# Swapping side chains on a minibinder against a bacterial N-acetyltransferase

The starting design was a 72-residue helical minibinder that rested its first and third helices against bacterial 2,3,4,5-tetrahydropyridine-2,6-dicarboxylate N-acetyltransferase.

Target sequence: MIHKFKGHFPNVHSSSYIAPGAQLIGNIELKEDTSVWFNAVLRGDNEKITIGKGSNIQDGAIVHVDPGFPIKVGENVTVGHNVVLHGCTVEDGALIGMGATILNGAVIGEGSLIAAGALVPEGKIIEPGVLVAGVPAKVIRKLTPENIEQAKEGASQYIKNGALYKKENISVIEKAFK

Starting binder: SSEEEEEEEAAIFEMFDTQEEQIDEIYGDEEDGGSSRYRRMKRLIAEFRRSVREEGFDADKAINAAIKIMTM

Predicted structure:
Amino acid sequence: MIHKFKGHFPNVHSSSYIAPGAQLIGNIELKEDTSVWFNAVLRGDNEKITIGKGSNIQDGAIVHVDPGFPIKVGENVTVGHNVVLHGCTVEDGALIGMGATILNGAVIGEGSLIAAGALVPEGKIIEPGVLVAGVPAKVIRKLTPENIEQAKEGASQYIKNGALYKKENISVIEKAFK
Amino acid sequence: SSEEEEEEEAAIFEMFDTQEEQIDEIYGDEEDGGSSRYRRMKRLIAEFRRSVREEGFDADKAINAAIKIMTM
């Protein structure tokens, strides 16, 4: 479902894919080749949510903001299943592992990998090109250029997946009943 | 140092264990035995664990396998 809130209607690029069960509310911008998967929730009721070109928001992910804490997801970012993004910045090419939580004011540097289930505390700045893991998240090691490129190739695969699901007419049916 | 390498290896193994737990929570259906995507993810994890037993630990291979699973 896509919902207007306080004068803001989600701005969805025509190339984007939005799966059934996804909920988009308010001040949201989805750039080219983005995808939002089953039962994900993007709630832009306090600040803007921006999802950059080629990025994917996977099944059950929760994307929410607080006053003073907008969300900016860069280009070619993968946001894994059941991730919580709350008022944070995720720079280009990063990969957020399934079930991770990223809190207000945190910044995930370009190409960094947040391991599954990790918790990145409020205001934490993760440098570019590192693997972080744990609760609270700590830097484990630097990633190789190959690791970073493979994550970007994974994001590219999700662009293709979104286009395929759209072509197969697996879409939000609720719009047809307005 | 050798201690730092052991800590890194342990952290990466823990990452895999946590990833498997998340996969089981997201995709695991006790009644159906899981989806084909779930079975493929579990197979990749098993293949990596077998590789470690047979060839030894390699941090780059571990991270690449995790990335592949996360983007599947």

All structures and binding effects here are computed estimates that only experiments could confirm.

On binder helix 1, E8 formed a salt bridge with target R141, while A11 and M15 covered a hydrophobic patch of target A115, L131 and I140. Binder Q19, Q22, I23, I26 and Y27 followed the target loops carrying A116, M98, N82 and H81. On helix 3, binder D60 also paired with target R141, N64 hydrogen-bonded to target N147, and I63, I67, M70 and T71 supplied packing.

Each candidate was built on the best design so far, called the template. Below, residues numbered above 72 are the target's, and the rest are the binder's.

## 1. Q19H

Binder Q19, on helix 1, rested against target A116. The Q19H variant was predicted to bind worse, so the template stayed. Histidine still reached A116 and binder E8 picked up target I140, but M15 lost target L131 and I26 lost target M98. The rigid, polar ring may have disturbed packing along the helix.

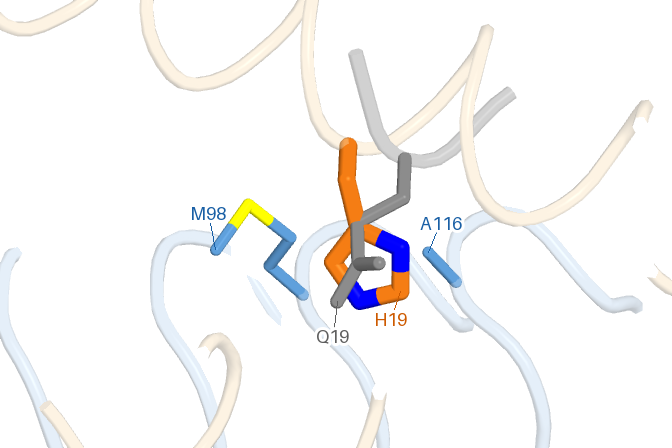
Q19H near target M98 and A116, with the old side chain gray, the new one orange and target residues blue. Dashes in these pictures mark polar contacts in a single prediction; the text counts only contacts that most of the models share.

## 2. Q22V/E25R/T71R

Binder Q22 lay against target M98, E25 had no lasting partner, and T71 touched target L95 and G154. The swaps seemed to enhance predicted affinity, and this candidate became the template.

V22 covered target M98 and A116, while R25 stayed free. R71 gave up L95 but formed a salt bridge with target E153 and a hydrogen bond to the Q150 backbone. A long, positive side chain plausibly suits that acidic spot on the target helix, although its contribution was not isolated.

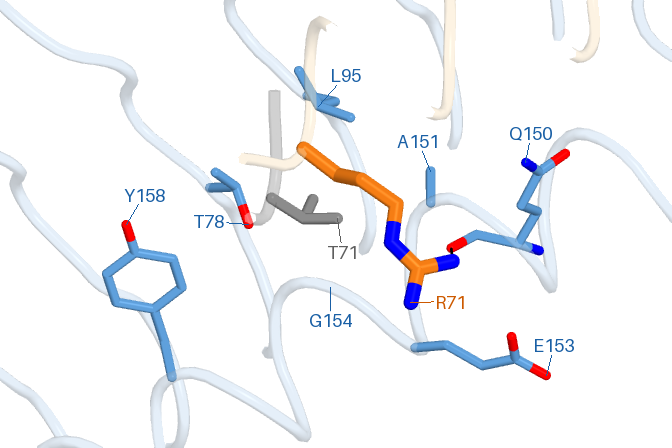
T71R with target L95, Q150, E153 and G154.

## 3. V22A/R25D

Binder V22 touched target M98 and A116, and R25 made no steady contact. Computed binding showed a large loss relative to the template, and the pair was dropped. A22 kept M98 but no longer reached A116, and D25 found no partner. Reduced packing, extra negative charge on an already acidic helix, or both could have been responsible.

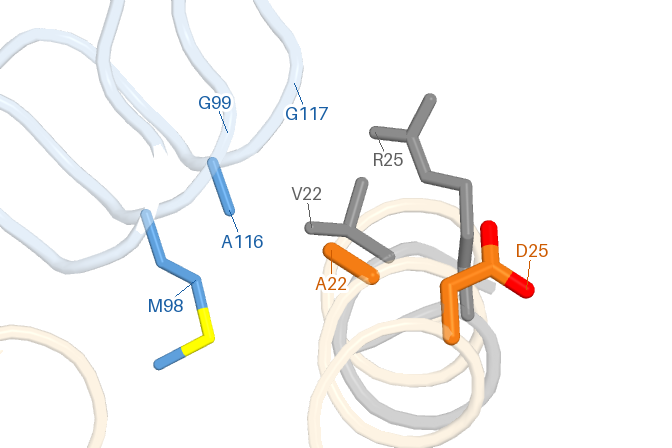
V22A/R25D with target M98, G99, A116 and G117.

## 4. Y27F

Binder Y27 hydrogen-bonded to target H81 and leaned on M98. Modelled engagement of the target intensified with Y27F, which was kept. Phenylalanine packed against both residues, and R37 on binder helix 2 now hydrogen-bonded to H81. The ring was probably the useful part, and removing its hydroxyl may have freed the histidine for another partner.

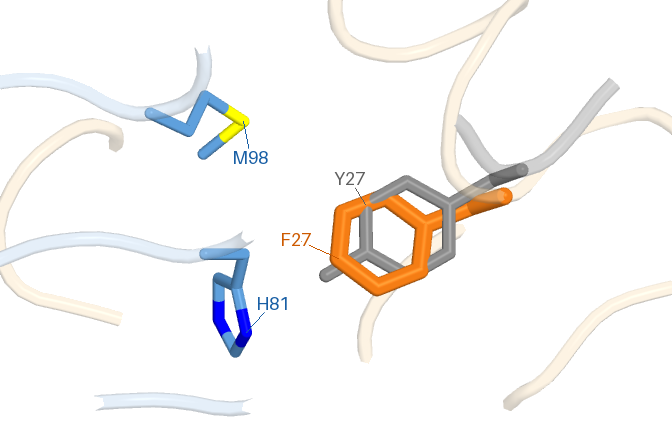
Y27F beside target H81 and M98.

## 5. V52A/I63T

Binder V52, on helix 2, had no stable target contact, while I63, on helix 3, sat against target L131 and R141. The variant was predicted to bind better, and both swaps entered the template.

A52 remained out of contact, and T63 traded the packing for a hydrogen bond to R141. A small polar group may suit the arginine's surroundings, but an indirect effect of V52A could not be excluded.

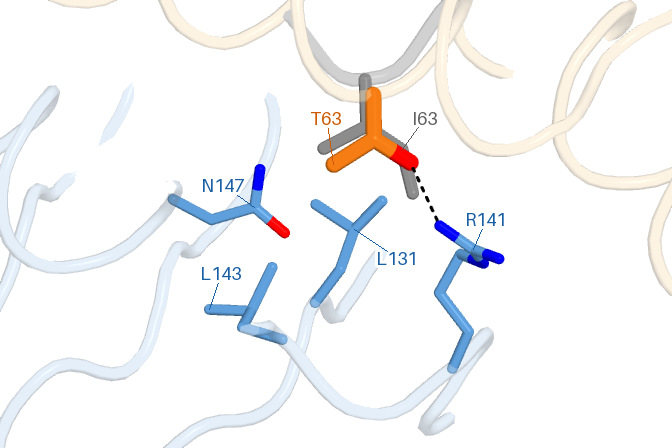
I63T among target L131, R141, L143 and N147.

## 6. R71Y

Binder R71 held target E153, G154 and the Q150 backbone. R71Y seemed to diminish predicted affinity sharply, so arginine stayed. The variant could not be placed reliably on the target. Tyrosine cannot form the salt bridge, and its bulky ring may also have fitted poorly against the target helix.

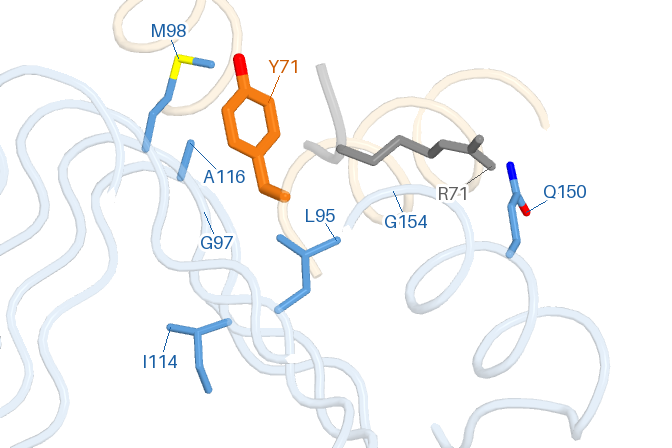
R71Y laid onto the template's pose, near target L95, Q150 and G154.

## 7. V22M

Binder V22 sat against target M98 and A116. For V22M, computed binding came out level with the template, which kept valine. Methionine preserved both contacts and added target G117. There appeared to be room for a longer side chain, but little reward for filling it.

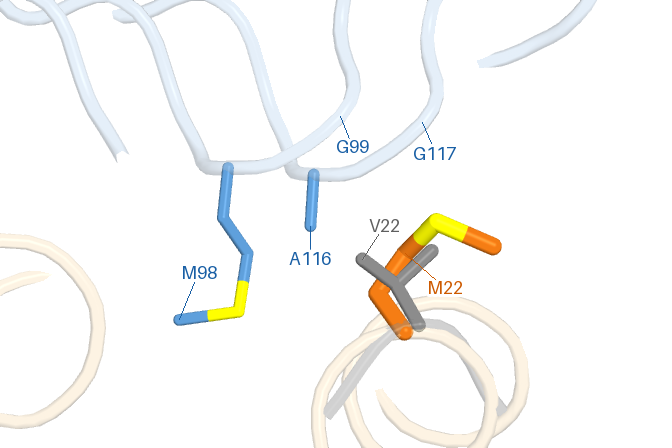
V22M beside target M98, G99, A116 and G117.

## 8. E8M/M15Y/K68L

Binder E8 paired with target R141, M15 covered target A115, L131, A133 and I140, and K68 only grazed target Q150. Predicted engagement waned severely, and none of the swaps was kept.

No dependable binding geometry emerged. Methionine at position 8 removed the charge needed for the salt bridge, and tyrosine may have crowded the hydrophobic patch, but this candidate could not apportion the loss.

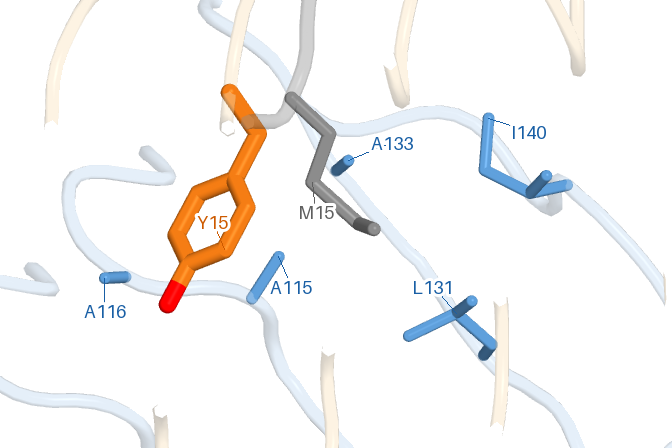
M15Y with target A115, A116, L131, A133 and I140.

## 9. E8V

Binder E8 both lay along target R141 and paired with its charge. The E8V variant was predicted to bind far worse and was discarded. Its position on the target was too uncertain to read contacts from. As a lone swap, it pointed to a real need for the glutamate, presumably for the reach and charge that valine lacks. Losing E8 might therefore have been enough to sink candidate 8.

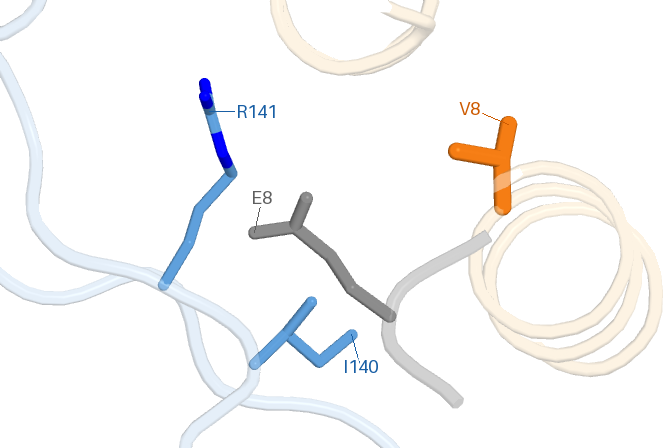
E8V laid onto the template's pose, beside target I140 and R141.

## 10. V22Q

This swap restored the original glutamine where binder V22 met target M98 and A116. It seemed to leave predicted affinity intact, and the template was unchanged. Q22 kept both contacts and reached target G117, while binder N64 lost a backbone hydrogen bond with target Q150.

Valine, methionine and glutamine were thus about interchangeable in this setting, hinting that candidate 2 owed its gain to its other swaps.

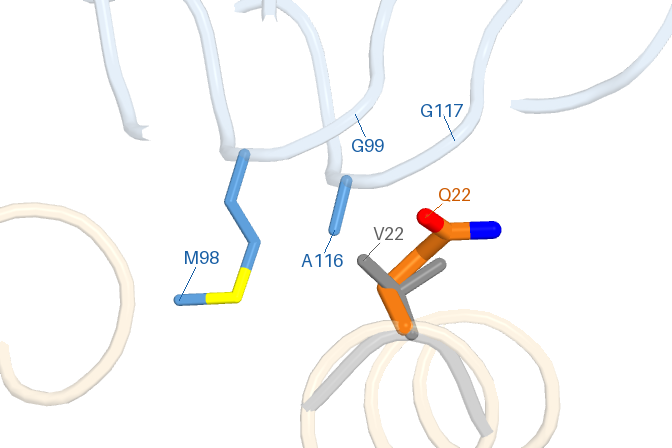
V22Q beside target M98, G99, A116 and G117.

## 11. F27S/A59Q

Binder F27 covered target H81 and M98, while A59, on helix 3, brushed target R141. The computed result was a large loss of binding, so neither swap was retained.

S27 made no lasting contact. Q59 gained packing and a backbone hydrogen bond with R141, but binder E8 lost its hold on that arginine, and N64 lost its backbone bond with target Q150. Removing the ring and displacing the salt bridge were both plausible causes.

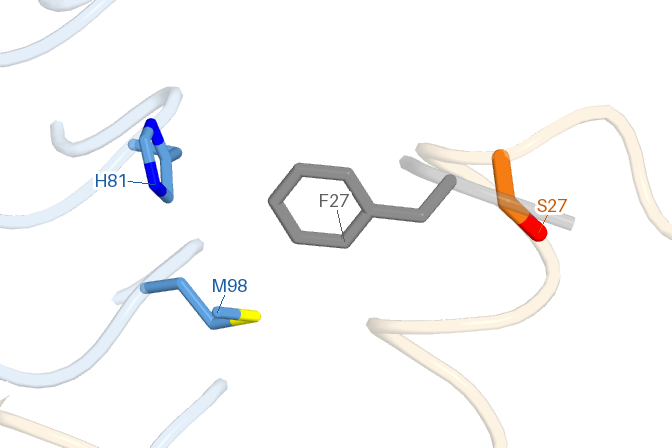
F27S with target H81 and M98.

## 12. Q19F/R37M/M70E

Binder Q19 touched target A116, R37 skimmed target H81 and Y158, and M70 nestled among target L95, G97, L113 and A115. Modelled engagement persisted about unchanged, and the template stayed.

F19 covered target A115 and A116, and M37 hardly reached H81. E70 kept much of methionine's packing and hydrogen-bonded to the backbone of target M98 and A116, which may have compensated for putting a charge in greasy surroundings. Meanwhile binder F27 lost target M98, I67 lost target L113, and N64 lost its bond with target Q150, so gains and losses perhaps cancelled.

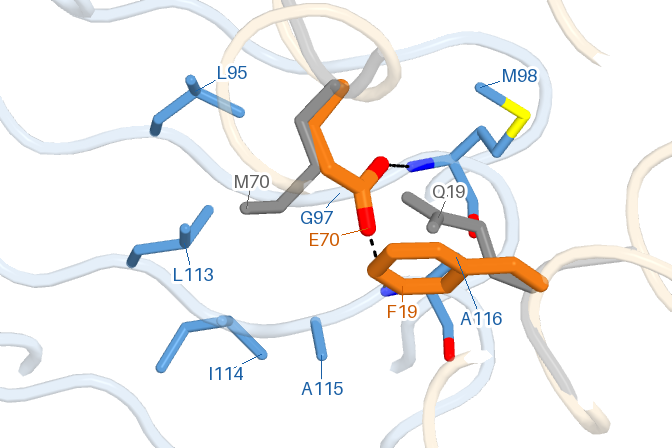
M70E and Q19F among target L95, G97, M98, L113, A115 and A116.

## 13. T63E

Binder T63 hydrogen-bonded to target R141. The T63E variant was predicted to bind far worse, so threonine remained. No trustworthy pose was available to explain why. Glutamate beside arginine looks attractive, but binder E8 and D60 already served R141. Another acid may have repelled them, or sat badly near the hydrophobic target L131.

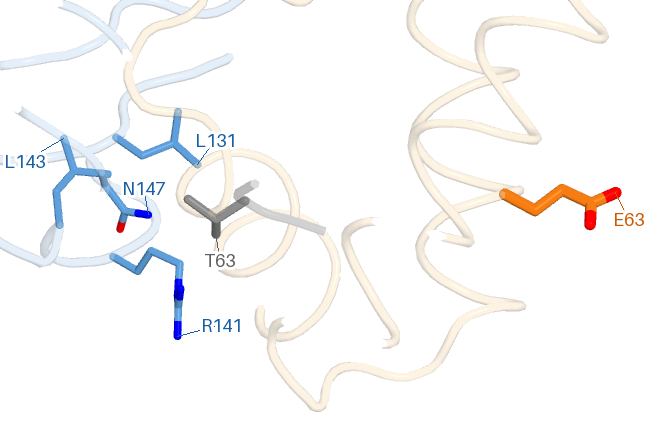
T63E laid onto the template's pose, among target L131, R141, L143 and N147.

## 14. N64D/R71T

Binder N64 hydrogen-bonded with target N147 and Q150, and R71 gripped the same helix at Q150, E153 and G154. The pair seemed to diminish predicted affinity greatly and was rejected.

The complex could not be modelled with confidence. Both swaps made the binder more negative along the helix bearing target E153, and R71T removed the salt bridge. The starting design had docked with T71, so N64D may well have contributed.

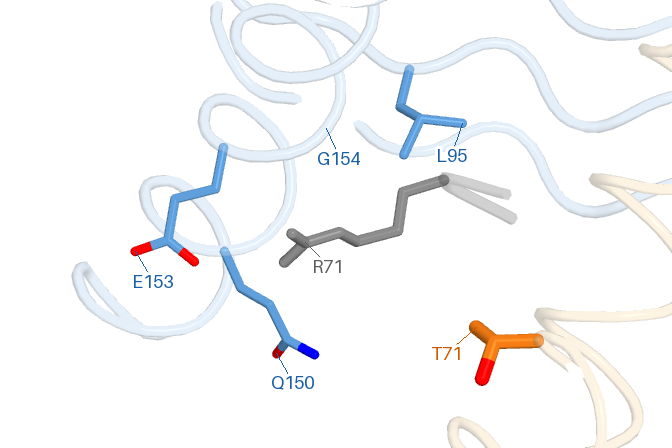
R71T laid onto the template's pose, near target L95, Q150, E153 and G154.

## 15. E21A/K68E

Binder E21, on helix 1, had no regular partner, and K68, on helix 3, just reached target Q150. Computed binding was on a par with the template, and the swaps were not carried forward. A21 stayed clear of the target, while E68 gained a hydrogen bond to Q150. Such a bond at the rim probably earns little because water competes for both partners.

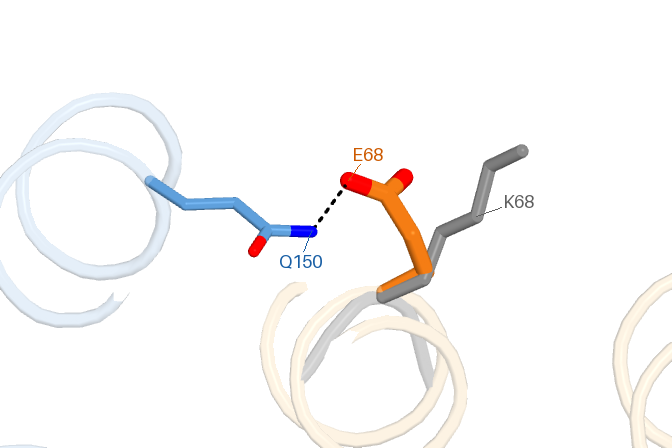
K68E beside target Q150.

## 16. M15I/Q19L

Binder M15 lay on target A115, L131, A133 and I140, and Q19, a helical turn away, met target A116. Predicted engagement intensified, making this candidate the template.

I15 kept all those partners except I140, and L19 spanned target M98 and A116. Helix 3 also gained contacts, from T63 to target N147, M70 to target A116 and R71 to target Q150, although binder I12, F27 and N64 gave some up. Compact aliphatic side chains may have seated both helices better on this nonpolar surface, but neither swap was tested alone.

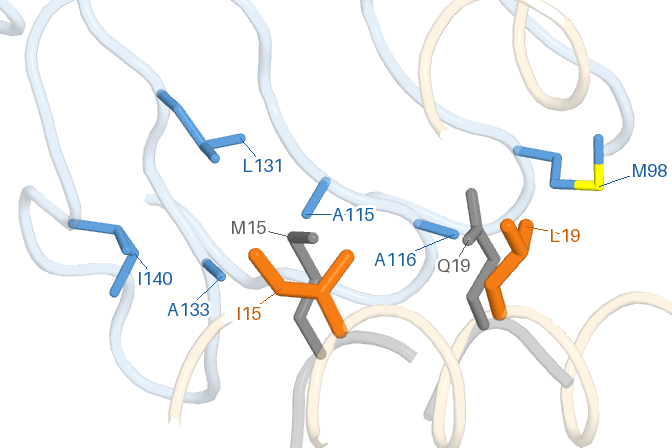
M15I/Q19L against target M98, A115, A116, L131, A133 and I140.

## 17. A11M/I15F

Binder A11 touched target I140, and I15 covered target A115, L131 and A133. The variant was predicted to bind worse and was set aside. M11 still reached only I140, and F15 kept only A115. Binder L19 and I23 lost target M98, although F27 regained it. The added bulk may have propped helix 1 away from the target's strands.

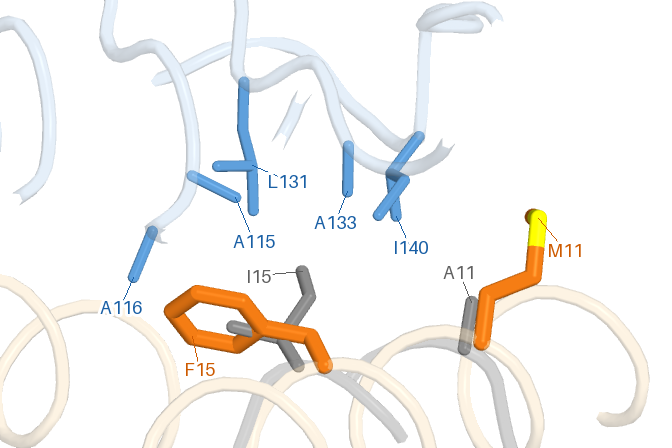
A11M/I15F with target A115, A116, L131, A133 and I140.

## The best design and what this target wants

Candidate 16 was the best overall, carrying M15I/Q19L/Q22V/E25R/Y27F/V52A/I63T/T71R. It was predicted to bind far better than the start, with a confidently modelled interface.

Final binder: SSEEEEEEEAAIFEIFDTLEEVIDRIFGDEEDGGSSRYRRMKRLIAEFRRSAREEGFDADKATNAAIKIMRM

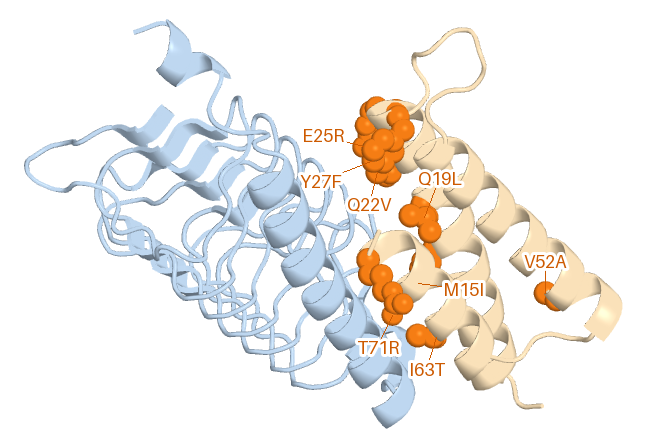
The whole final complex, with the target pale blue, the binder pale orange and side chains that differ from the start as orange spheres.

The predictions favor a nonpolar centre flanked by polar anchors. On binder helix 1, that means a small A11, aliphatic I15 and L19, and I23 over the patch running from target I140 to M98, followed by the F27 ring against target H81. On helix 3, binder I67 and M70 pack around target L113. One anchor is target R141, served by acidic binder E8 and D60 and a small, neutral T63. The other is the target helix, where binder N64 bonds to N147 and a long, positive R71 pairs with E153.

Binder position 22 accepts valine, methionine or glutamine, and positions 21 and 68 look permissive. The predictions argue against valine at binder position 8, histidine at 19, glutamate at 63 and tyrosine at 71. With less certainty, because the swaps came in groups, they also disfavor aromatic bulk at 15, losing the ring at 27, and the V22A/R25D and N64D/R71T pairs.